# Antibody Fv mutations against Shimazuella GTP cyclohydrolase

Target, GTP cyclohydrolase from Shimazuella: MFLAHLHYQRPFDVVQLHVEAHRSYLETLYASGKLIVSGPKMDKSGGIILFATTDRQEVEAIISKDPYYTLDLATYEVIEFNPVKYDAKFADLYL

Starting Fv, with heavy (HC) and light (LC) chains each numbered sequentially: VH: EVKLVESGGGLVQPGGSLKLSCAASGITISDKSMSWVRQTPEKRLEWVAYINSFEGNTYYPDTVKGRFTISRDNAKNSLYLQMSSLRSEDTAMYYCARITTSPELTDDSNVWGAGTTVTVSS VL: DIQMTQSPSSLSASLGGKVTITCKASQDVKDALAWYQHKPGKGPRLLIQYASTLAPDIPSRFTGSGSGRDYSFSISNLEPEDIAIYYCLQQYSAFTFGGGTQLEIK

Predicted complex (target, then binder):
Amino acid sequence: MFLAHLHYQRPFDVVQLHVEAHRSYLETLYASGKLIVSGPKMDKSGGIILFATTDRQEVEAIISKDPYYTLDLATYEVIEFNPVKYDAKFADLYL
Amino acid sequence: EVKLVESGGGLVQPGGSLKLSCAASGITISDKSMSWVRQTPEKRLEWVAYINSFEGNTYYPDTVKGRFTISRDNAKNSLYLQMSSLRSEDTAMYYCARITTSPELTDDSNVWGAGTTVTVSS
Amino acid sequence: DIQMTQSPSSLSASLGGKVTITCKASQDVKDALAWYQHKPGKGPRLLIQYASTLAPDIPSRFTGSGSGRDYSFSISNLEPEDIAIYYCLQQYSAFTFGGGTQLEIK
Repeated sequence: MFLAHLHYQRPFDVVQLHVEAHRSYLETLYASGKLIVSGPKMDKSGGIILFATTDRQEVEAIISKDPYYTLDLATYEVIEFNPVKYDAKFADLYL
Repeated sequence: EVKLVESGGGLVQPGGSLKLSCAASGITISDKSMSWVRQTPEKRLEWVAYINSFEGNTYYPDTVKGRFTISRDNAKNSLYLQMSSLRSEDTAMYYCARITTSPELTDDSNVWGAGTTVTVSS
Repeated sequence: DIQMTQSPSSLSASLGGKVTITCKASQDVKDALAWYQHKPGKGPRLLIQYASTLAPDIPSRFTGSGSGRDYSFSISNLEPEDIAIYYCLQQYSAFTFGGGTQLEIK
């Protein structure tokens, strides 16, 4: 599974002007089944995106089109992990 | 049809206050970023207030910060601009505006009102 | 913080002709640049978003281009309804408009 850890590169006042564009883009990804969960960090320093896709090339393509990426508003640390343990409610995510 | 209709403009003295209203129809503003923009007598356009979708975070340029307050009433689907400590340079046509930074445009991405005039004169 | 220098401040052209308006930003605005048309008695109308994306229901004779700090806007096959003031808007930080360009048709 892939997780992106976003870190804002501009003050929050600049980033907030683009949050609607970013969320609209993420909605298209949720609609196509590419994302599991996403949200801002509580300290407003960045955000987390958990991907449904297991294809690293697809993850990088998704990131490259995010308004936060194209406007240089955030950097993306992509973390791949093996979900060896999970709640039964999420079994479909790890098959 | 999406419409934004401003009201509440008028003549005020320097140091006075005025509240502008914007009634929205055909668009739900509670989940939209909304702005106020003014056109000066010299025909310059100046952005003066921004309110974020959902969280309601606001942002103002230094020229009006501390004097202007943007807000919305989701039940009335209306946007407001409370102006105080008005100056002669605040004289302008004020527009309620839907400004988006998204590259994906929808029918509600090209919506401004016709404006309401504020004149600050002694 | 970001200044937009729009040129020219006014211009005059013939019906069926072509005009070009430019905007220069004081710093890179990452293509977050829009073009608006403004006519008396109406609110501004979005023509071009994100430097080159045509807004819905806008004729293709309106075009935008550029990147970084330098942006251009053109109207081809000029029509009488194109008489207006045109503005660029940078949307990267703190929303700054250019000074405007008055278009006349002679």

Every structure and every effect on binding described here comes from computation, not experiment.

## HC loops and LC CDR1

Trial 1 takes the starting design as the reference and puts proline in place of HC Thr106, a CDR3 residue with no lasting hold on the target. Predicted binding against the reference: equivalent. Proline also stays clear of the target, which probably explains the indifference.

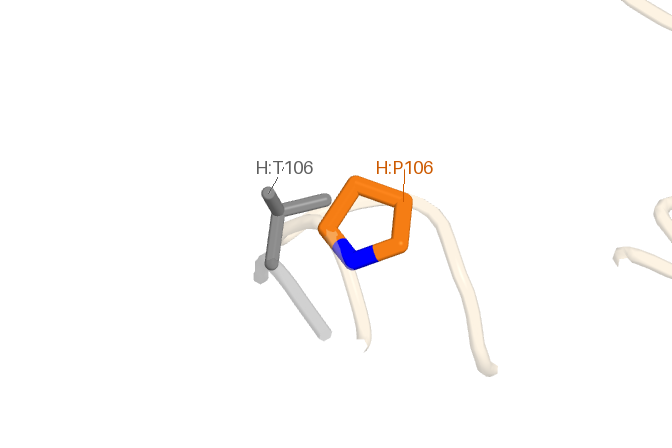
Proline in place of HC Thr106, with the old side chain gray and the new one orange; target residues, blue in close-ups, are too distant to appear. The close-ups each come from a single predicted structure, whose polar contacts are dashed; a bond that most other predictions lack is treated as absent in the text.

Trial 2 puts histidine in place of both HC Lys32, which grazes target Glu20, and HC Thr101, which hydrogen-bonds to the target's Leu17 backbone and His18 while resting against the latter. Our model suggests that the pair leaves recognition about unchanged. HC His32 hydrogen-bonds to target Glu20, and HC His101 lies against target Leu71. These gains may offset the threonine's lost bonds. Neither mutation is kept.

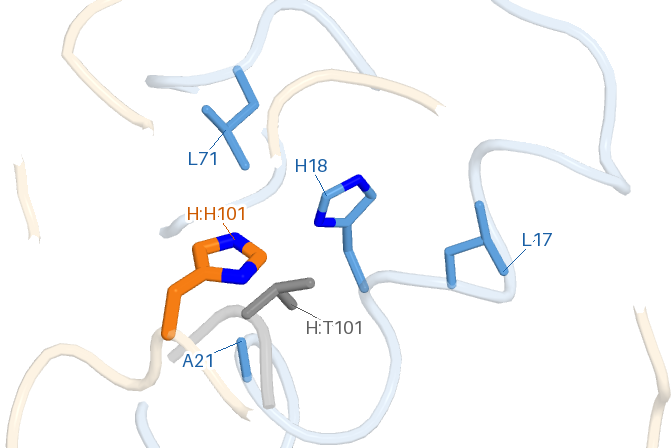
Histidine in place of HC Thr101, with target Leu17, His18, Ala21 and Leu71.

Trial 3 combines methionine in place of HC Tyr50 with serine in place of LC Lys30. The tyrosine hydrogen-bonds to the target's Gln16 backbone and covers its Leu17, while the lysine forms a salt bridge with target Asp72. The variant is predicted to bind far less strongly than the reference. Methionine still reaches target Leu17, serine meets target Leu71, and HC Phe54 picks up target Val19, but the polar links are gone. Losing the aromatic ring, the salt bridge or both could be responsible.

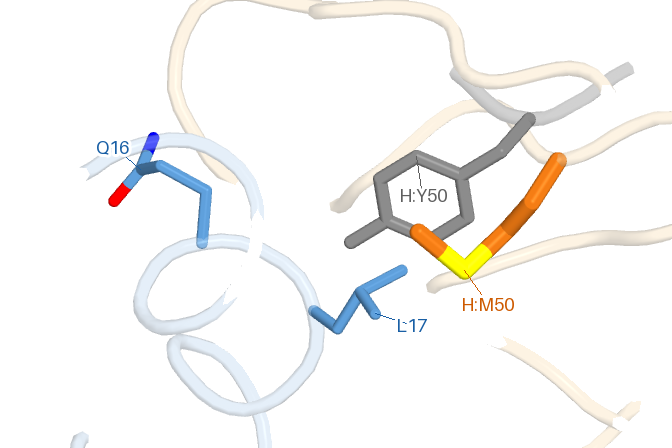
Methionine in place of HC Tyr50, with target Gln16 and Leu17.

Trial 4 puts threonine in place of HC Arg98, the CDR3 salt-bridge partner of target Glu20. Computed result against the reference: about equal. Threonine makes no persistent contact, so the bridge seems dispensable here, perhaps because its attraction only just repays the cost of taking water away from the charges. Arginine stays.

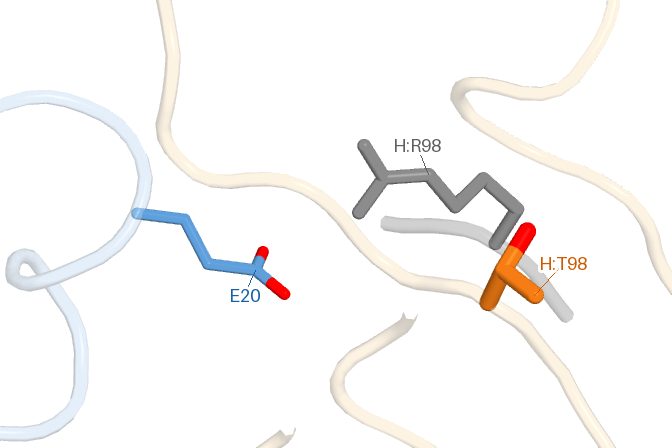
Threonine in place of HC Arg98, with target Glu20.

Trial 5 tests serine in place of HC Asn52, a CDR2 residue that brushes target Gln16 and Val19. Modelling suggests little effect on recognition. Serine remains at the edge of target Gln16, and HC Phe54 settles against target Val19. A smaller polar side chain appears acceptable, but it is not carried forward.

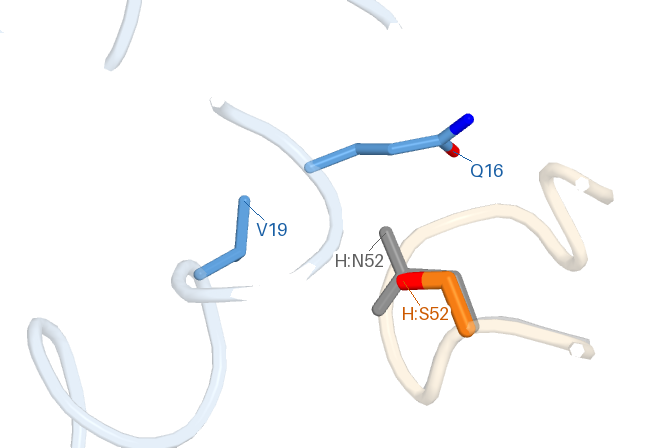
Serine in place of HC Asn52, with target Gln16 and Val19.

Trial 6 puts tryptophan in place of HC Thr101, the hydrogen-bond partner of the target's Leu17 backbone and His18. This variant is expected to bind about as strongly as the reference. The indole spreads over target Ala21, Pro67 and Leu71; HC Ser33 closes on target Glu20, and HC Pro103 takes over from HC Ser102 at target Ala21. Added nonpolar contact plausibly balances the lost bonds in this setting. Threonine stays.

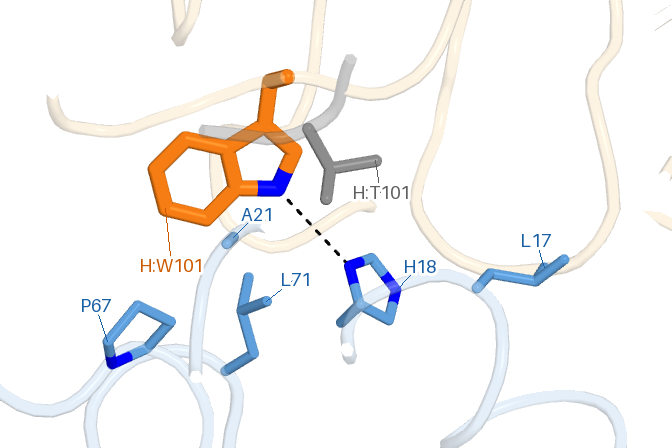
Tryptophan in place of HC Thr101, with target Leu17, His18, Ala21, Pro67 and Leu71.

Trial 7 pairs alanine in place of HC Ser109 with asparagine in place of LC Asp31. Neither original residue consistently reaches the target. Prediction for the pair against the reference: equivalent. The replacements do not engage it either, so these positions probably contribute little directly. The reference stands.

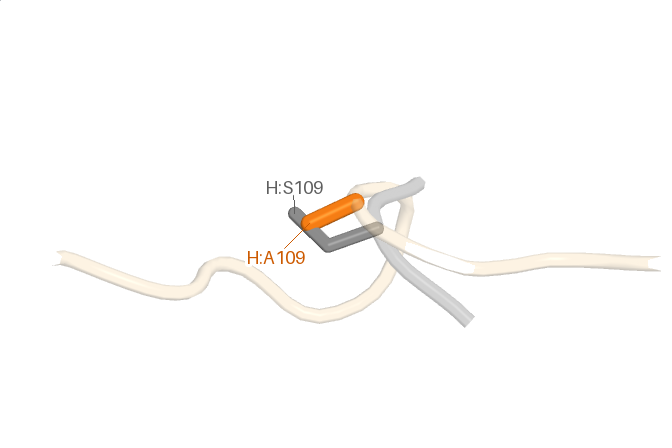
Alanine in place of HC Ser109, with no target residue near enough to draw.

Trial 8 puts tyrosine in place of HC Asp107, another CDR3 residue without a regular target partner. Our model suggests that recognition is essentially unaffected. The ring finds no partner, and although HC Phe54 again meets target Val19, that contact seems to be worth little. The mutation is dropped.

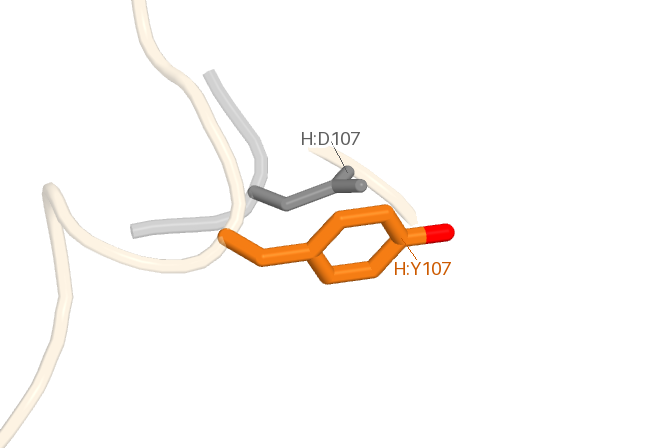
Tyrosine in place of HC Asp107, with no target residue within drawing range.

## LC CDR3 and HC CDR2

Trial 9 combines tryptophan in place of HC Ser53, which skims target Glu20, with histidine in place of LC Tyr92. That tyrosine lies against the target's Arg10, Leu71 and Leu73, hydrogen-bonds to Arg10 and the Leu71 backbone, and uses its own backbone to bond to target His18. Modelled binding is about as strong as the reference's. Histidine keeps the links to target His18 and Leu71 but loses Arg10 and Leu73, while tryptophan leans on target Glu20. Gain and loss may cancel, or both may be small. Neither mutation is retained.

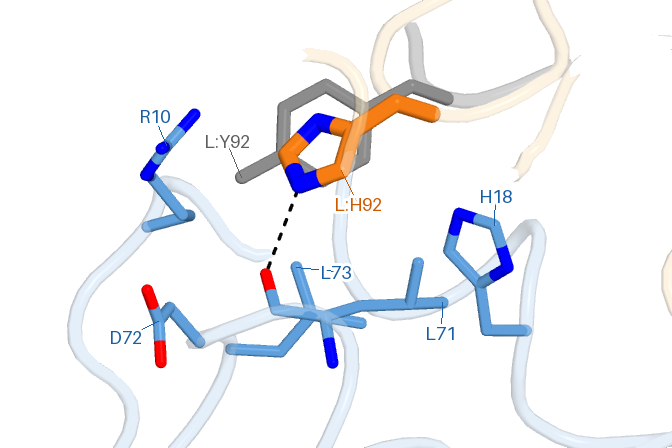
Histidine in place of LC Tyr92, with target Arg10, His18, Leu71, Asp72 and Leu73.

Trial 10 puts proline in place of LC Ala94, which only just reaches target Leu17. Predicted binding against the reference: better. Proline sits against that leucine as HC Tyr59 lets go of it, and HC Phe54 gains target Val19. The proline ring adds nonpolar surface and restricts the backbone, and either property could help the loop fit the target helix. This variant becomes the reference.

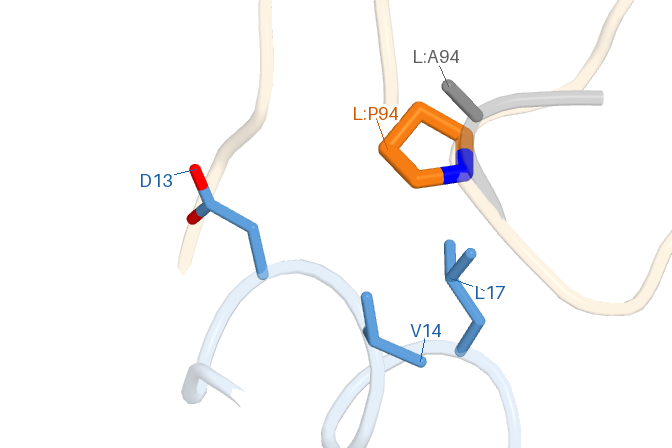
Proline in place of LC Ala94, with target Asp13, Val14 and Leu17.

## HC CDR2 and the CDR3 loops

Trial 11 puts aspartate in place of both HC Asn57 and HC Ser102, which rest against target Phe12 and Ala21, respectively. Our model suggests that the pair enhances recognition. Both contacts persist, while HC Asp57 adds a salt bridge to target Lys44 and HC Asp102 a hydrogen bond to target Ser24. HC Ser53 and HC Thr100 also gain hydrogen bonds to target Glu20, although LC Pro94 eases off target Leu17. The richer polar network probably explains the gain, but neither aspartate can be credited alone. Both join LC Pro94 in the new reference.

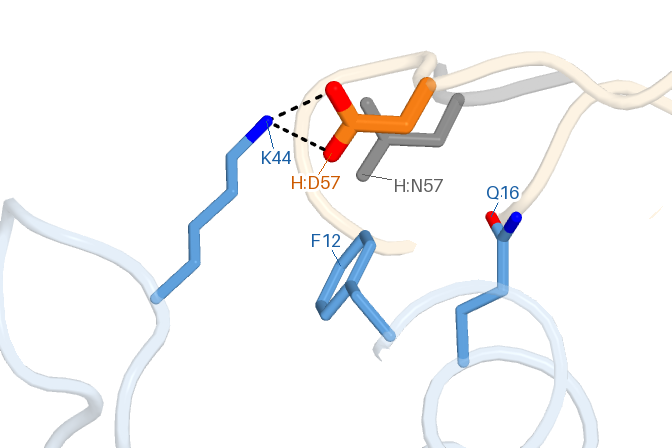
Aspartate in place of HC Asn57, with target Phe12, Gln16 and Lys44.

Trial 12 tests isoleucine in place of HC Asp57, the partner of target Phe12 and Lys44, with phenylalanine in place of HC Tyr59, which adjoins target Asp13. The variant is predicted to bind less strongly than the reference. Isoleucine keeps target Phe12 but cannot form the salt bridge, and phenylalanine touches target Asp13 and Gln16. HC Glu55 now pairs with target Arg23, and LC Pro94 meets target Asp13 and Val14. However, HC Trp47, HC Tyr50 and HC Ser53 lose contacts with target Leu17, Gln16 and Glu20, respectively. The missing charge is a plausible cause, though it is not isolated.

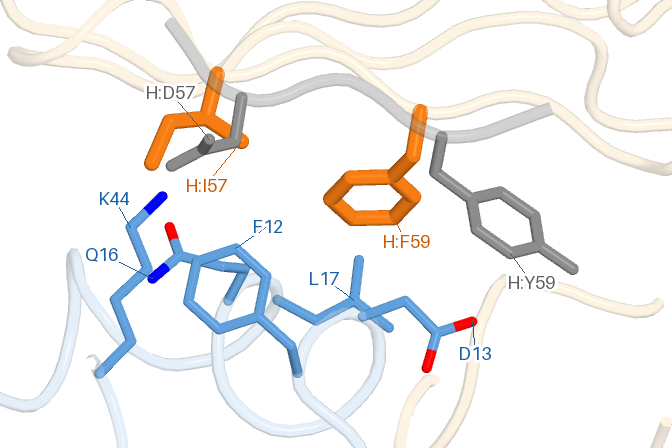
Isoleucine in place of HC Asp57 and phenylalanine in place of HC Tyr59, with target Phe12, Asp13, Gln16, Leu17 and Lys44.

Trial 13 puts tyrosine in place of HC Arg98, which bridges to target Glu20, and leucine in place of LC Pro94, now in light contact with target Asp13, Val14 and Leu17. Computed result against the reference: far worse. Tyrosine lies along target Glu20 and hydrogen-bonds to it, while leucine merely brushes target Asp13 and Leu17. HC Tyr50 shifts its hydrogen bond from the backbone of target Gln16 to the side chain, HC Trp47 leaves target Leu17, and HC Asp57 leaves target Phe12. New contacts from HC Glu55 to target Lys44 and HC Tyr59 to target Gln16 do not compensate. The bulky ring, the loss of proline's rigidity or both may unsettle the fit.

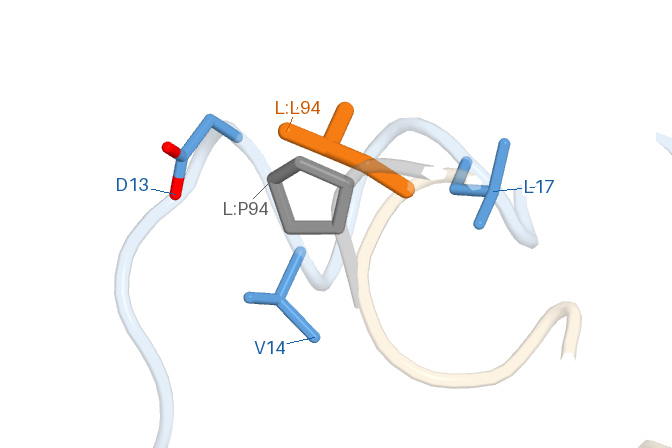
Leucine in place of LC Pro94, with target Asp13, Val14 and Leu17.

Trial 14 puts threonine in place of HC Asn52, which in this reference hydrogen-bonds to target Gln16. Modelling suggests that the mutation hinders recognition. Threonine scarcely reaches that glutamine, HC Tyr50 loses its hold on it, and HC Trp47 leaves target Leu17. HC Glu55, HC Tyr59 and LC Pro94 gain contacts without making up the difference. Since serine is tolerated in the starting design, threonine's branched shape may disturb its neighbours, or the position may matter more in this reference.

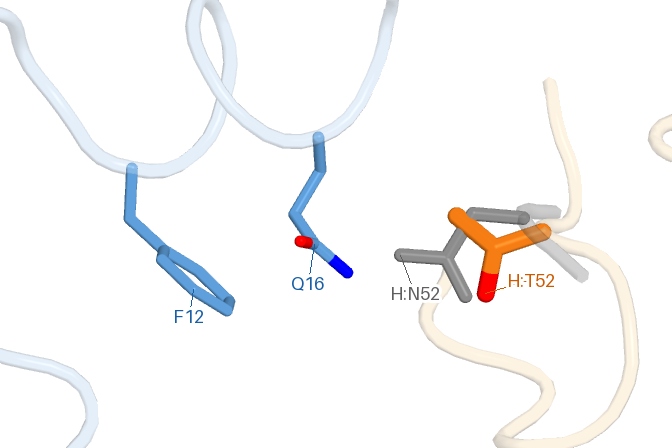
Threonine in place of HC Asn52, with target Phe12 and Gln16.

Trial 15 returns to tryptophan in place of HC Thr101, which currently bonds to the target's Leu17 backbone and rests on its His18. Binding is expected to be far weaker than for the reference. The indole only grazes target Ala21, HC Ser53 and HC Thr100 lose their bonds to target Glu20, and HC Asp102 comes away from target Ala21. The same mutation is neutral in trial 6, so the mutations adopted since may leave the loop less able to accommodate a large ring.

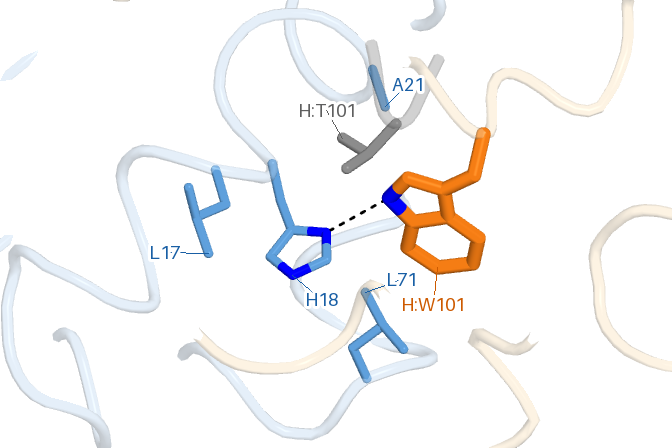
Tryptophan in place of HC Thr101, with target Leu17, His18, Ala21 and Leu71.

## Around target Gln16 and Leu71

Trial 16 puts phenylalanine in place of HC Tyr50, which covers target Gln16 and Leu17 and hydrogen-bonds to the former's backbone. Predicted binding against the reference: equivalent. The ring contacts survive. Hydrogen bonds appear from the HC Thr58 backbone to target Gln16 and from HC Thr101 to target His18, while those from HC Asn52 to target Gln16 and from HC Ser33 and HC Ser53 to target Glu20 disappear. The hydroxyl seems dispensable when the ring remains. Tyrosine stays.

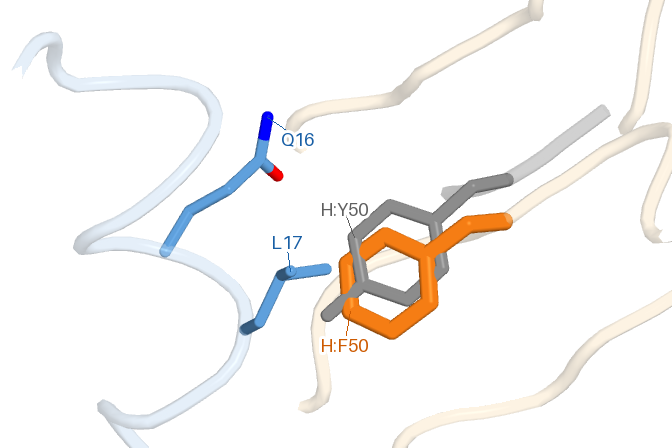
Phenylalanine in place of HC Tyr50, with target Gln16 and Leu17.

Trial 17 puts valine in place of LC Ala32, a CDR1 residue with no sustained target contact. Our model suggests that the mutation enhances recognition. Valine reaches target Leu71 as LC Lys30 withdraws from it, and HC Thr101 regains its hydrogen bond to target His18. The slightly larger hydrophobic side chain probably fills a gap beside the leucine. The mutation is kept.

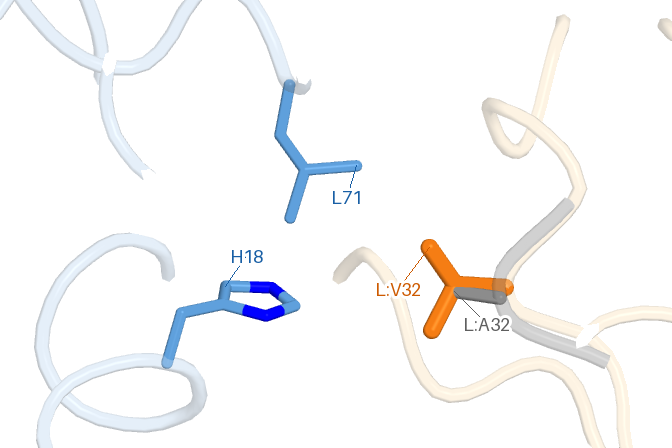
Valine in place of LC Ala32, with target His18 and Leu71.

## The whole interface

The best design comes from trial 17 and carries HC Asp57, HC Asp102, LC Val32 and LC Pro94. It is predicted to bind far better than the start, and its interface is modelled with confidence.

Final Fv: VH: EVKLVESGGGLVQPGGSLKLSCAASGITISDKSMSWVRQTPEKRLEWVAYINSFEGDTYYPDTVKGRFTISRDNAKNSLYLQMSSLRSEDTAMYYCARITTDPELTDDSNVWGAGTTVTVSS VL: DIQMTQSPSSLSASLGGKVTITCKASQDVKDVLAWYQHKPGKGPRLLIQYASTLAPDIPSRFTGSGSGRDYSFSISNLEPEDIAIYYCLQQYSPFTFGGGTQLEIK

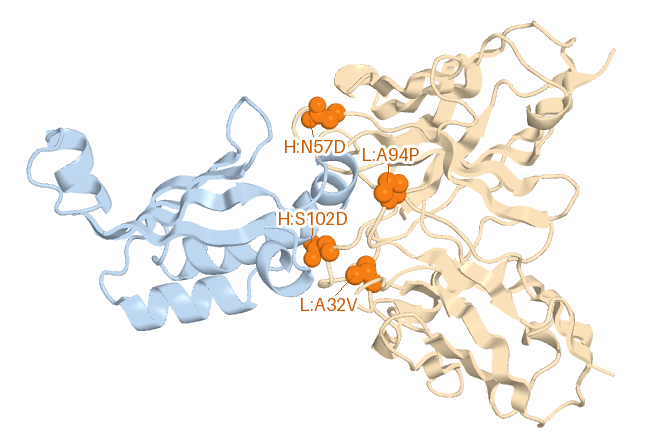
The final complex, with the target pale blue, the binder pale orange and side chains that differ from the start as orange spheres.

The predictions favor nonpolar cover for the target's leucines: aromatic HC Trp47, HC Tyr50 and LC Phe95 around Leu17, and LC Val32 and LC Tyr92 against Leu71. Phenylalanine also serves at HC position 50, and proline is preferred to alanine at LC position 94.

Along the target helix, they favor compact hydrogen-bonding residues: HC Asn52 at Gln16, HC Thr101 at Leu17 and His18, and HC Ser33, HC Ser53 and HC Thr100 around Glu20. Aspartates at HC positions 57 and 102, facing target Lys44 and Ser24, are favored as a pair. LC Lys30 complements target Asp72, though its own contribution is not isolated.

In the improved interface, the predictions argue against tryptophan at HC position 101 and threonine at HC position 52. They also disfavor the tested double replacements of HC Tyr50 and LC Lys30, HC Asp57 and HC Tyr59, and HC Arg98 and LC Pro94. Mutations that stay out of the target's reach offer little, and one tolerated early needs checking again once the interface changes.